Side-chain changes in a helical minibinder against a DUF3298/DUF4163 protein

The target was a DUF3298/DUF4163 domain-containing protein from Caulobacteraceae, and the sequence used may represent just one domain of it. The site spanned a helical stretch rich in acidic residues, the face of several strands, and loops carrying glycines and aromatic side chains.

Target sequence: MTSARMIKALLLAAAVAATLSACNRDKDKAAAPASAPATTVTETPASAGAPFTYSDKTPYANVELKLPEAVRGQPDLHVRLYAESVKDLKAFLEGAQADRTEAGGDQGMPAYESLITFDTPVETGKLFSLARSDYEFTGGAHGNTAYTGVLWDKAMKRPVTAAGLLKPGVALSALDGLLCTAVNAEKKKRDPQAETISLNPKDASGWSCPHAADTPIVLAPSTEPGKAGGLVFLVGPYQVGPYAEGSYQVPVPQAAIRSLLAPAYADEFAGAPVMPKG

Starting binder sequence: MTEEERIRKEMRELNKRKRKIDQIFSENGIDLEKLPGGTDRPELDELMEQLFEYNRELQRLKRELRAL

Backbone model:
């Protein structure tokens, strides 16, 4: 539809050359404005309320945002996620440059990487949900992934907190036991000999179950169309096991939390969770 | 300094500590991406526990940043 027209093979030629007078004095180590000119592809207003992608490549870091097509139906959320994500990527670029400067301009440092993606769209009558993933590489053996849950009330056009899905006065800690059970079930599914972990921080395994208040939450897809099958807790790498185990995206069925759900949202939940192949 | 700037600076400092640990593992020929749980070398296992704690703290800081 629009991608070829929106990709103006814009290339950064002349601006870099135009700094020749300042850059010709760059035998001095004073300036580091010489990061390569960034090129972003921004869709025109006629094609979307906000772009679906953003990227910037510099000597210090490469950053990218990919928004899913599903946000097209939620234009206020789309604009919010784009602006928030790009702000984060620009701050990551600034941090990468600052780190290089603190290392004395060490040219042996690898370029950092940051990729923001959104997965697992779930839409109900009132709610829209996405799992945000931030992949970041800042040197070392590998990168790491952090999650953020996006919960959106479509009619009110505003975020919903995970606690807001529950009855007034019910804390997220009411979900801790269910979360721990779900984590252990997934660990045993992957390795039947896995040790059971607990909420006790003195667990001899060296791992403890996460608390729901500290764990990103999104809606689970359901066996029933237009409903959420429960909650999915997004447990990142290194939280309940070594990096080789990866992340633990674990479901808590709506049937197990039915009595805790806020009346405003209880009808958004039905059926059983369907976990996408990850 | 804003609260956001403070959080981001703290995250960068933790990432520097992780890089030092990653270098020690690399120098010992250990691929952290494929390591199933431990190294059977007490000094490296202690560093691995520090790495786990740094990653948990980074996750907490990311959540704190999103709450602003």
């Amino acid at each position: 539809m629009t991608s070829a027209r929106m990709i103006k093979a814009l290339l950064l030629a002349a601006a870099v050359a135009a700094t020749l007078s300042a850059c010709n004095r760059d035998k001095d180590k004073a300036a580091a404005p010489a990061s390569a000119p960034a090129t972003t592809v921004t869709e025109t207003p006629a094609s979307a309320g906000a772009p679906f992608t953003y990227s910037d490549k510099t000597p210090y870091a490469n950053v990218e945002l990919k928004l899913p097509e599903a946000v097209r139906g939620q234009p206020d959320l789309h604009v919010r996620l784009y602006a928030e994500s790009v702000k984060d990527l620009k701050a990551f670029l600034e941090g990468a440059q600052a780190d290089r400067t603190e290392a004395g301009g060490d040219q042996g440092m690898p370029a950092y990487e940051s990729l923001i993606t959104f997965d697992t769209p779930v839409e109900t009558g009132k709610l829209f949900s996405l799992a945000r993933s931030d992949y970041e590489f800042t040197g070392g053996a590998h990168g790491n992934t952090a999650y953020t849950g996006v919960l959106w009330d479509k009619a009110m056009k505003r975020p919903v907190t995970a606690a807001g899905l529950l009855k007034p006065g019910v804390a997220l800690s009411a979900l801790d036991g269910l979360l721990c059970t779900a984590v252990n079930a997934e660990k045993k599914k992957r390795d039947p000999q896995a040790e059971t972990i607990s909420l006790n921080p003195k667990d001899a395994s060296g791992w403890s179950c996460p608390h729901a208040a500290d764990t990103p939450i999104v809606l689970a897809p359901s066996t029933e169309p237009g409903k959420a099958g429960g909650l999915v807790f997004l447990v990142g790498p290194y939280q309940v096991g070594p990096y080789a185990e990866g992340s633990y995206q674990v479901p808590v069925p709506q049937a197990a939390i039915r009595s805790l759900l806020a009346p405003a949202y209880a009808d958004e939940f039905a059926g059983a969770p369907v976990m996408p192949k990850g | 300094m804003t609260e956001e700037e403070r959080i981001r600076k703290e995250m960068r400092e933790l990432n520097k500590r992780k890089r030092k640990i990653d270098q020690i593992f690399s120098e010992n020929g250990i691929d952290l991406e494929k390591l199933p749980g431990g190294t059977d070398r007490p000094e490296l296992d202690e560093l691995m526990e520090q790495l786990f704690e740094y990653n948990r703290e980074l996750q907490r800081l990311k959540r704190e940043l999103r709450a602003l």

The 68-residue binder met the target through two helices and the loop between them. All structures were models, and any gain, loss or retention of binding was assessed by computation rather than measured. Each variant added a single mutation to the binder and was compared with the best design so far.

The first variant was R19K, in helix 1. The arginine had hydrogen bonded to the target's Y112 and the backbone of T138, and rested against G139. Lysine was predicted to weaken binding. It kept only the bond to Y112, and the binder shifted. The charge was unchanged, so the loss probably reflected arginine's longer reach and its broad guanidinium group, which can donate hydrogen bonds in several directions.

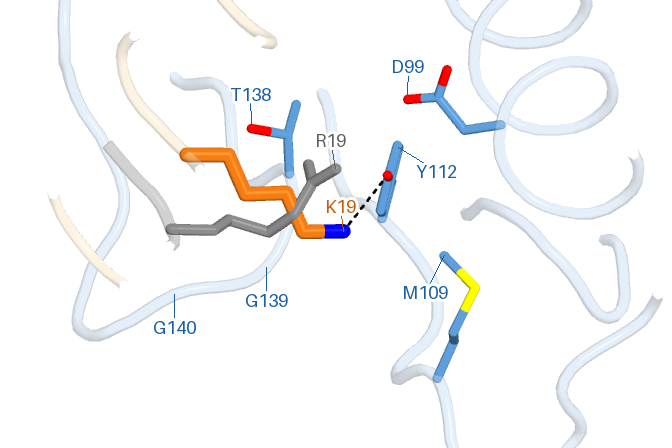
R19K near target Y112, T138 and G139, with the old side chain in gray, the new one in orange and target residues in blue. Dashes in these pictures mark polar contacts in a single prediction; the discussion ignores those that don't recur across predictions.

R19H put histidine in place of that same arginine, the link to target Y112, T138 and G139. Predicted binding again fell below that of the starting design. Histidine touched G139 and hydrogen bonded to the backbone of G140, but lost Y112 and T138, and the binder moved. Both replacements suggested that the position needed arginine's length and shape.

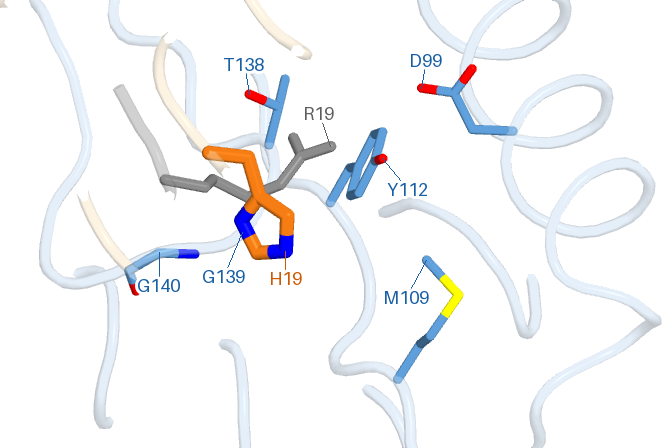
R19H with target Y112, T138, G139 and G140.

D22G removed a helix 1 side chain that had lain against target G140 and A141 and hydrogen bonded to the A141 backbone. Binding was predicted to stay about the same, and the mutation was not kept. Glycine only grazed those residues, but new contacts appeared elsewhere, including one between binder L32 and target H142. These may have offset the loss.

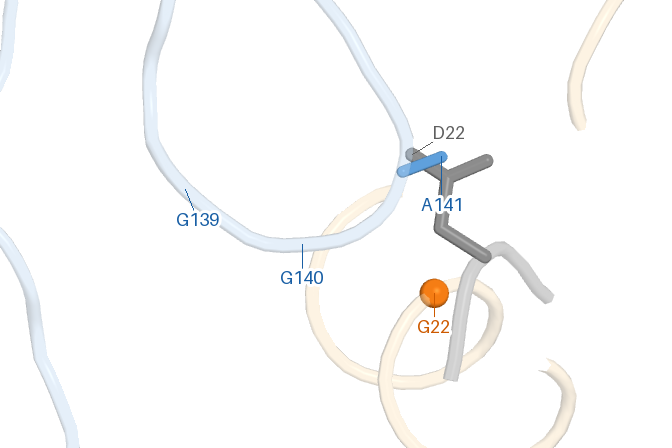
D22G beside target G139, G140 and A141.

In helix 2, R56Y replaced an arginine that had only brushed target Y238 and Q239. The prediction showed no real change, so the starting design stayed in place. Tyrosine made only a faint contact with Q239. A marginal contact had been exchanged for another, which likely explained the small effect.

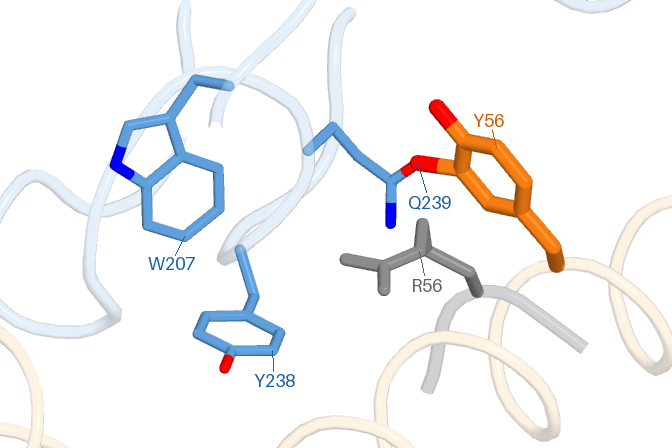
R56Y with target W207, Y238 and Q239.

F52V changed a helix 2 phenylalanine that had sat against target W207 and Y238. This mutation was predicted to strengthen binding, and the variant became the best design so far. Valine still touched both rings, and binder R56 gained a hydrogen bond to the backbone of target Q239. A smaller nonpolar side chain may have let the helix settle more comfortably while still covering the aromatic patch.

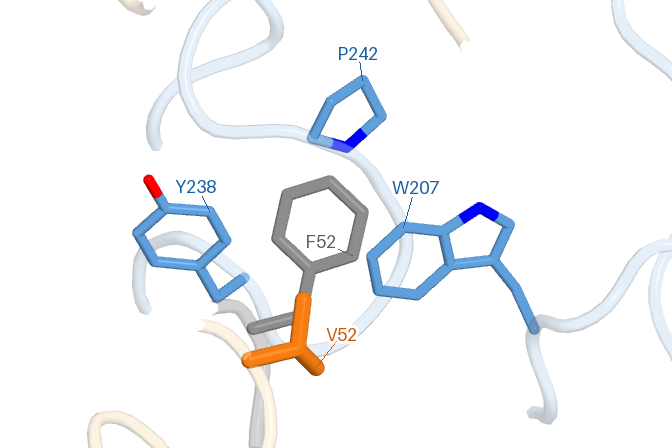
F52V with target W207, Y238 and P242.

On the F52V background, N55D altered a helix 2 asparagine that had hydrogen bonded to target N144 and leaned on Y238. Predicted binding was essentially unchanged, and asparagine was retained. Aspartate preserved the Y238 contact but lost the hydrogen bond. The two side chains are nearly the same shape, so fit may have mattered more here than that bond.

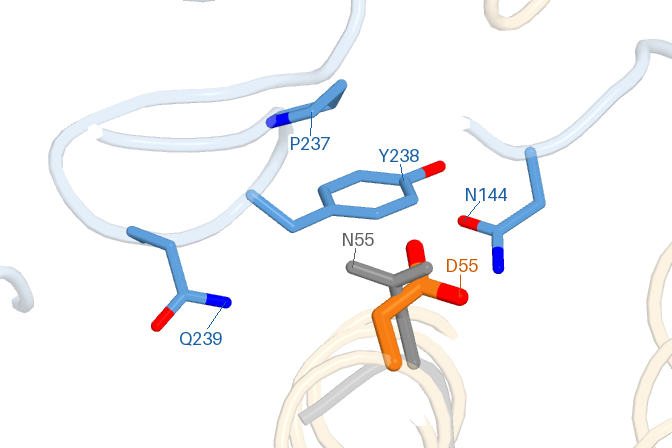
N55D among target N144, P237, Y238 and Q239.

R12E reversed a charge in helix 1, where the arginine had formed salt bridges with target D99 and E102 and touched G95. It was predicted to weaken binding severely. Glutamate lost both bridges and hardly reached G95, and the binder shifted. Repulsion from the target's acidic helix was the likely cause.

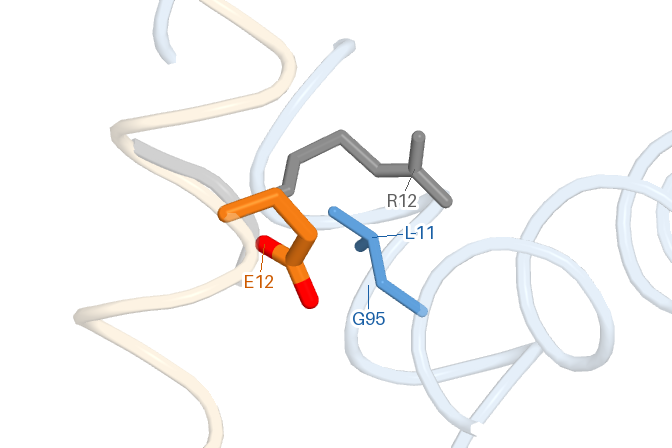
R12E with target L11 and G95, with the old binder overlaid on the new pose.

R12K swapped the same arginine, with its bridges to target D99 and E102 and its contact with G95, for lysine. Stronger binding was predicted, making F52V+R12K the best design so far. Lysine kept both bridges and gave up G95. Further along the helix, binder N15 gained a hydrogen bond to target T138 and binder K18 one to the H142 backbone, although binder R19 lost its bond to Y112. Together with R12E, this suggested that positive charge was the requirement, and that the slimmer lysine let neighboring residues sit better.

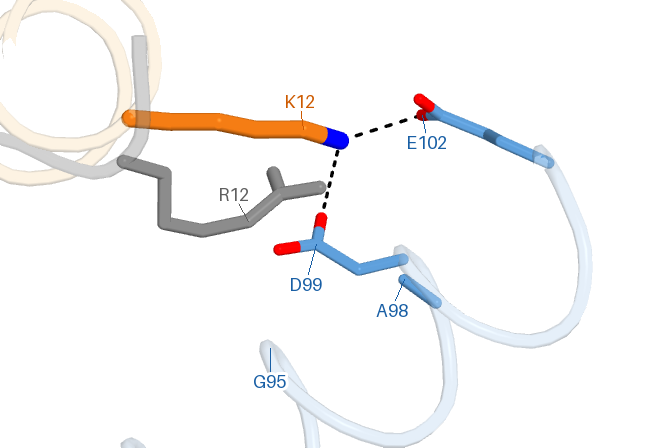
R12K with target G95, A98, D99 and E102.

Near the start of helix 1, E4N replaced a glutamate that had formed a salt bridge with target K87. The variant was predicted to bind about as well as its parent and was set aside. Asparagine found no lasting partner on the target. An exposed salt bridge at the edge of an interface competes with water, which may be why this one was dispensable.

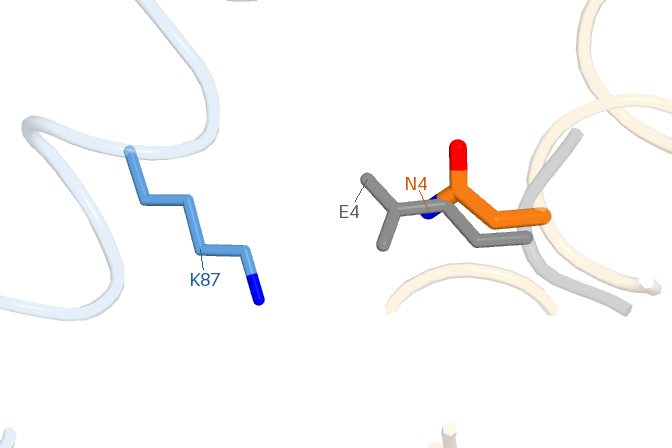
E4N and target K87.

E33Y lay in the binder's connecting loop, where the glutamate had nestled against target H142 and Y243. Predicted binding dropped sharply. Tyrosine touched Y243 but not H142, and the binder adopted a different pose. The rigid, bulky ring may not have fitted between the target's loop and Y243 as the flexible glutamate had.

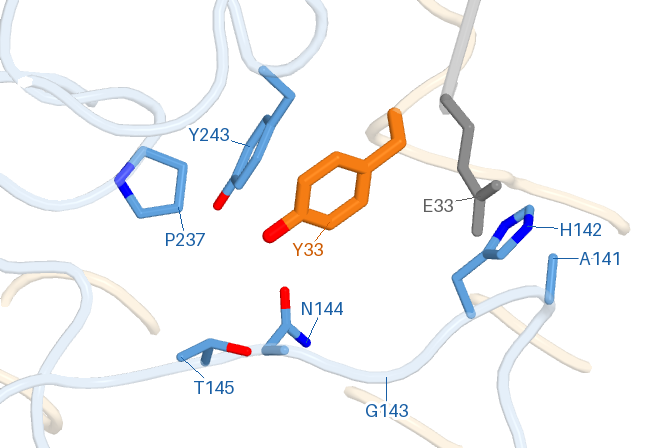
E33Y with target H142, Y243 and nearby residues.

N15Y enlarged a helix 1 residue that had touched target T138 and hydrogen bonded to it. The predicted result was much weaker binding. Tyrosine contacted T138 and E136 and hydrogen bonded to E136, but binder K18 lost its bond to the H142 backbone and binder N55 lost contacts with N144. The ring probably took up too much room, gaining a local contact at the expense of the fit along the adjacent target loop.

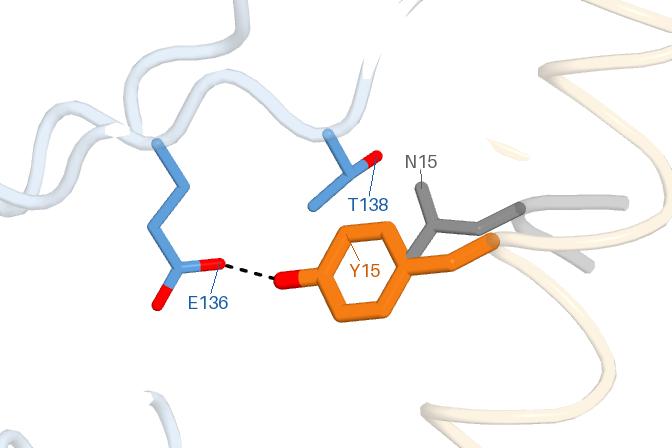
N15Y next to target E136 and T138.

M48Y changed a helix 2 methionine that had made no consistent contact with the target. It was predicted to strengthen binding, and F52V+R12K+M48Y became the best design so far. The new ring lay against target Y238. Binder R19 also regained its bond to Y112 and formed a salt bridge with D99, while binder N55 lost a hydrogen bond to N144. Tyrosine appeared to extend the contact with the aromatic patch from a position that had room for it.

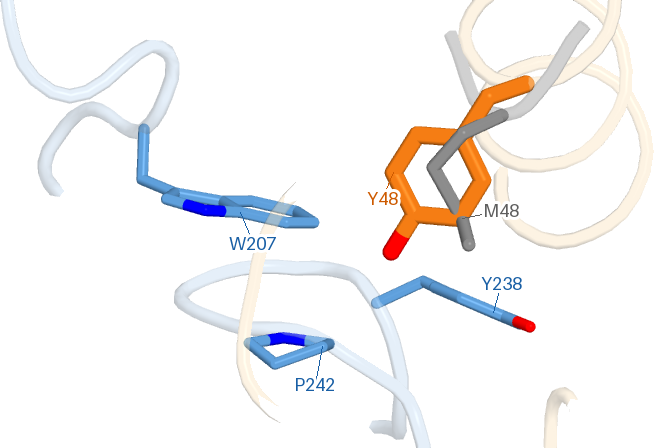
M48Y with target W207, Y238 and P242.

Further down helix 2, R63Y replaced an arginine that had hydrogen bonded to the backbone of target D214 and touched P216. A large loss of binding was predicted. Tyrosine lay across D214, T215 and P216 without making that hydrogen bond, and binder K18 and N55 lost contacts with target H142 and N144. The added surface contact probably could not replace a flexible, positively charged donor beside an acidic loop residue.

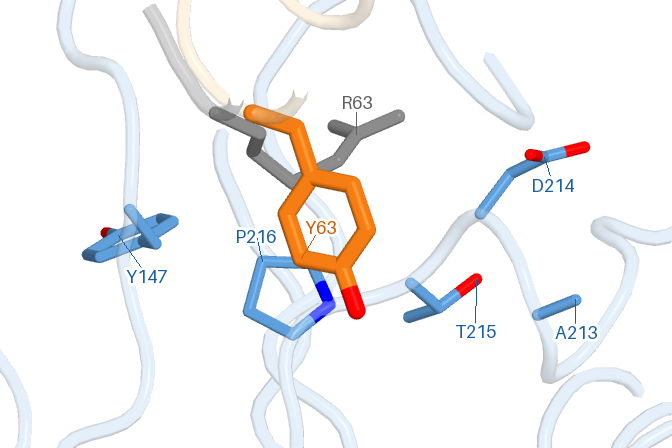
R63Y with target Y147 and the loop from A213 to P216.

V52T placed a hydroxyl where one of valine's methyl groups had been, at the position touching target W207 and Y238. This was predicted to weaken binding greatly. Threonine kept W207 but lost Y238, and the contacts of binder N55 with target N144 rearranged. Since the two residues are similar in size, polarity was the likely problem: phenylalanine and valine both offered these rings a nonpolar surface, whereas a hydroxyl is costly to shield from water.

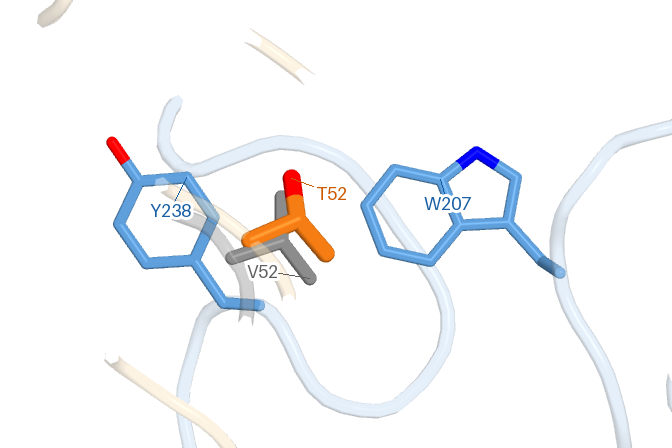
V52T facing target W207 and Y238.

R63W returned to the arginine that bonded to the target's D214 backbone and touched P216. Tryptophan was predicted to weaken binding, though less drastically than tyrosine, and arginine stayed. The ring spread over A213, D214, T215 and P216 but did not restore the hydrogen bond. Its wider coverage may have recovered part of the loss, yet neither aromatic residue matched arginine.

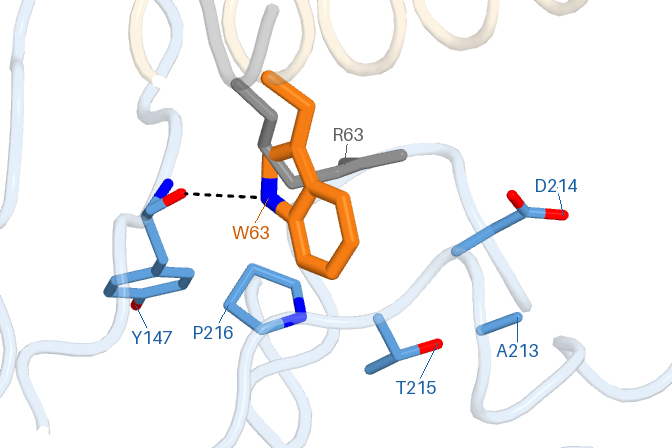
R63W with target Y147 and the loop from A213 to P216.

The overall best design was F52V+R12K+M48Y. It was predicted to bind far more strongly than the starting design, and its interface was modelled with confidence.

Final binder sequence: MTEEERIRKEMKELNKRKRKIDQIFSENGIDLEKLPGGTDRPELDELYEQLVEYNRELQRLKRELRAL

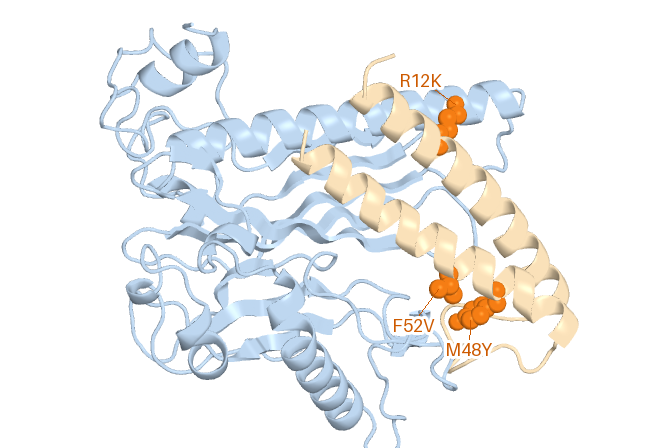
The final complex, with the target in pale blue, the binder in pale orange and the side chains that differ from the start as orange spheres.

For this target, the predictions favored a positive charge at binder position 12, preferably lysine, facing target D99 and E102. They favored arginine at 19 to reach Y112 and the T138 backbone, and arginine at 63 to bond to the D214 backbone. The target's aromatic patch was best served by a small nonpolar valine at 52, against W207 and Y238, and a tyrosine at 48, against Y238. Asparagine at 15 and glutamate at 33 were worth keeping, while positions 4, 22, 55 and 56 tolerated the one substitution tried at each. Binder R8, K16, K62 and R66 also formed salt bridges with acidic target residues in the final model, but were never varied. The changes to avoid were a negative charge at 12, shorter side chains at 19, a polar group at 52, and aromatic rings at 15, 33 or 63.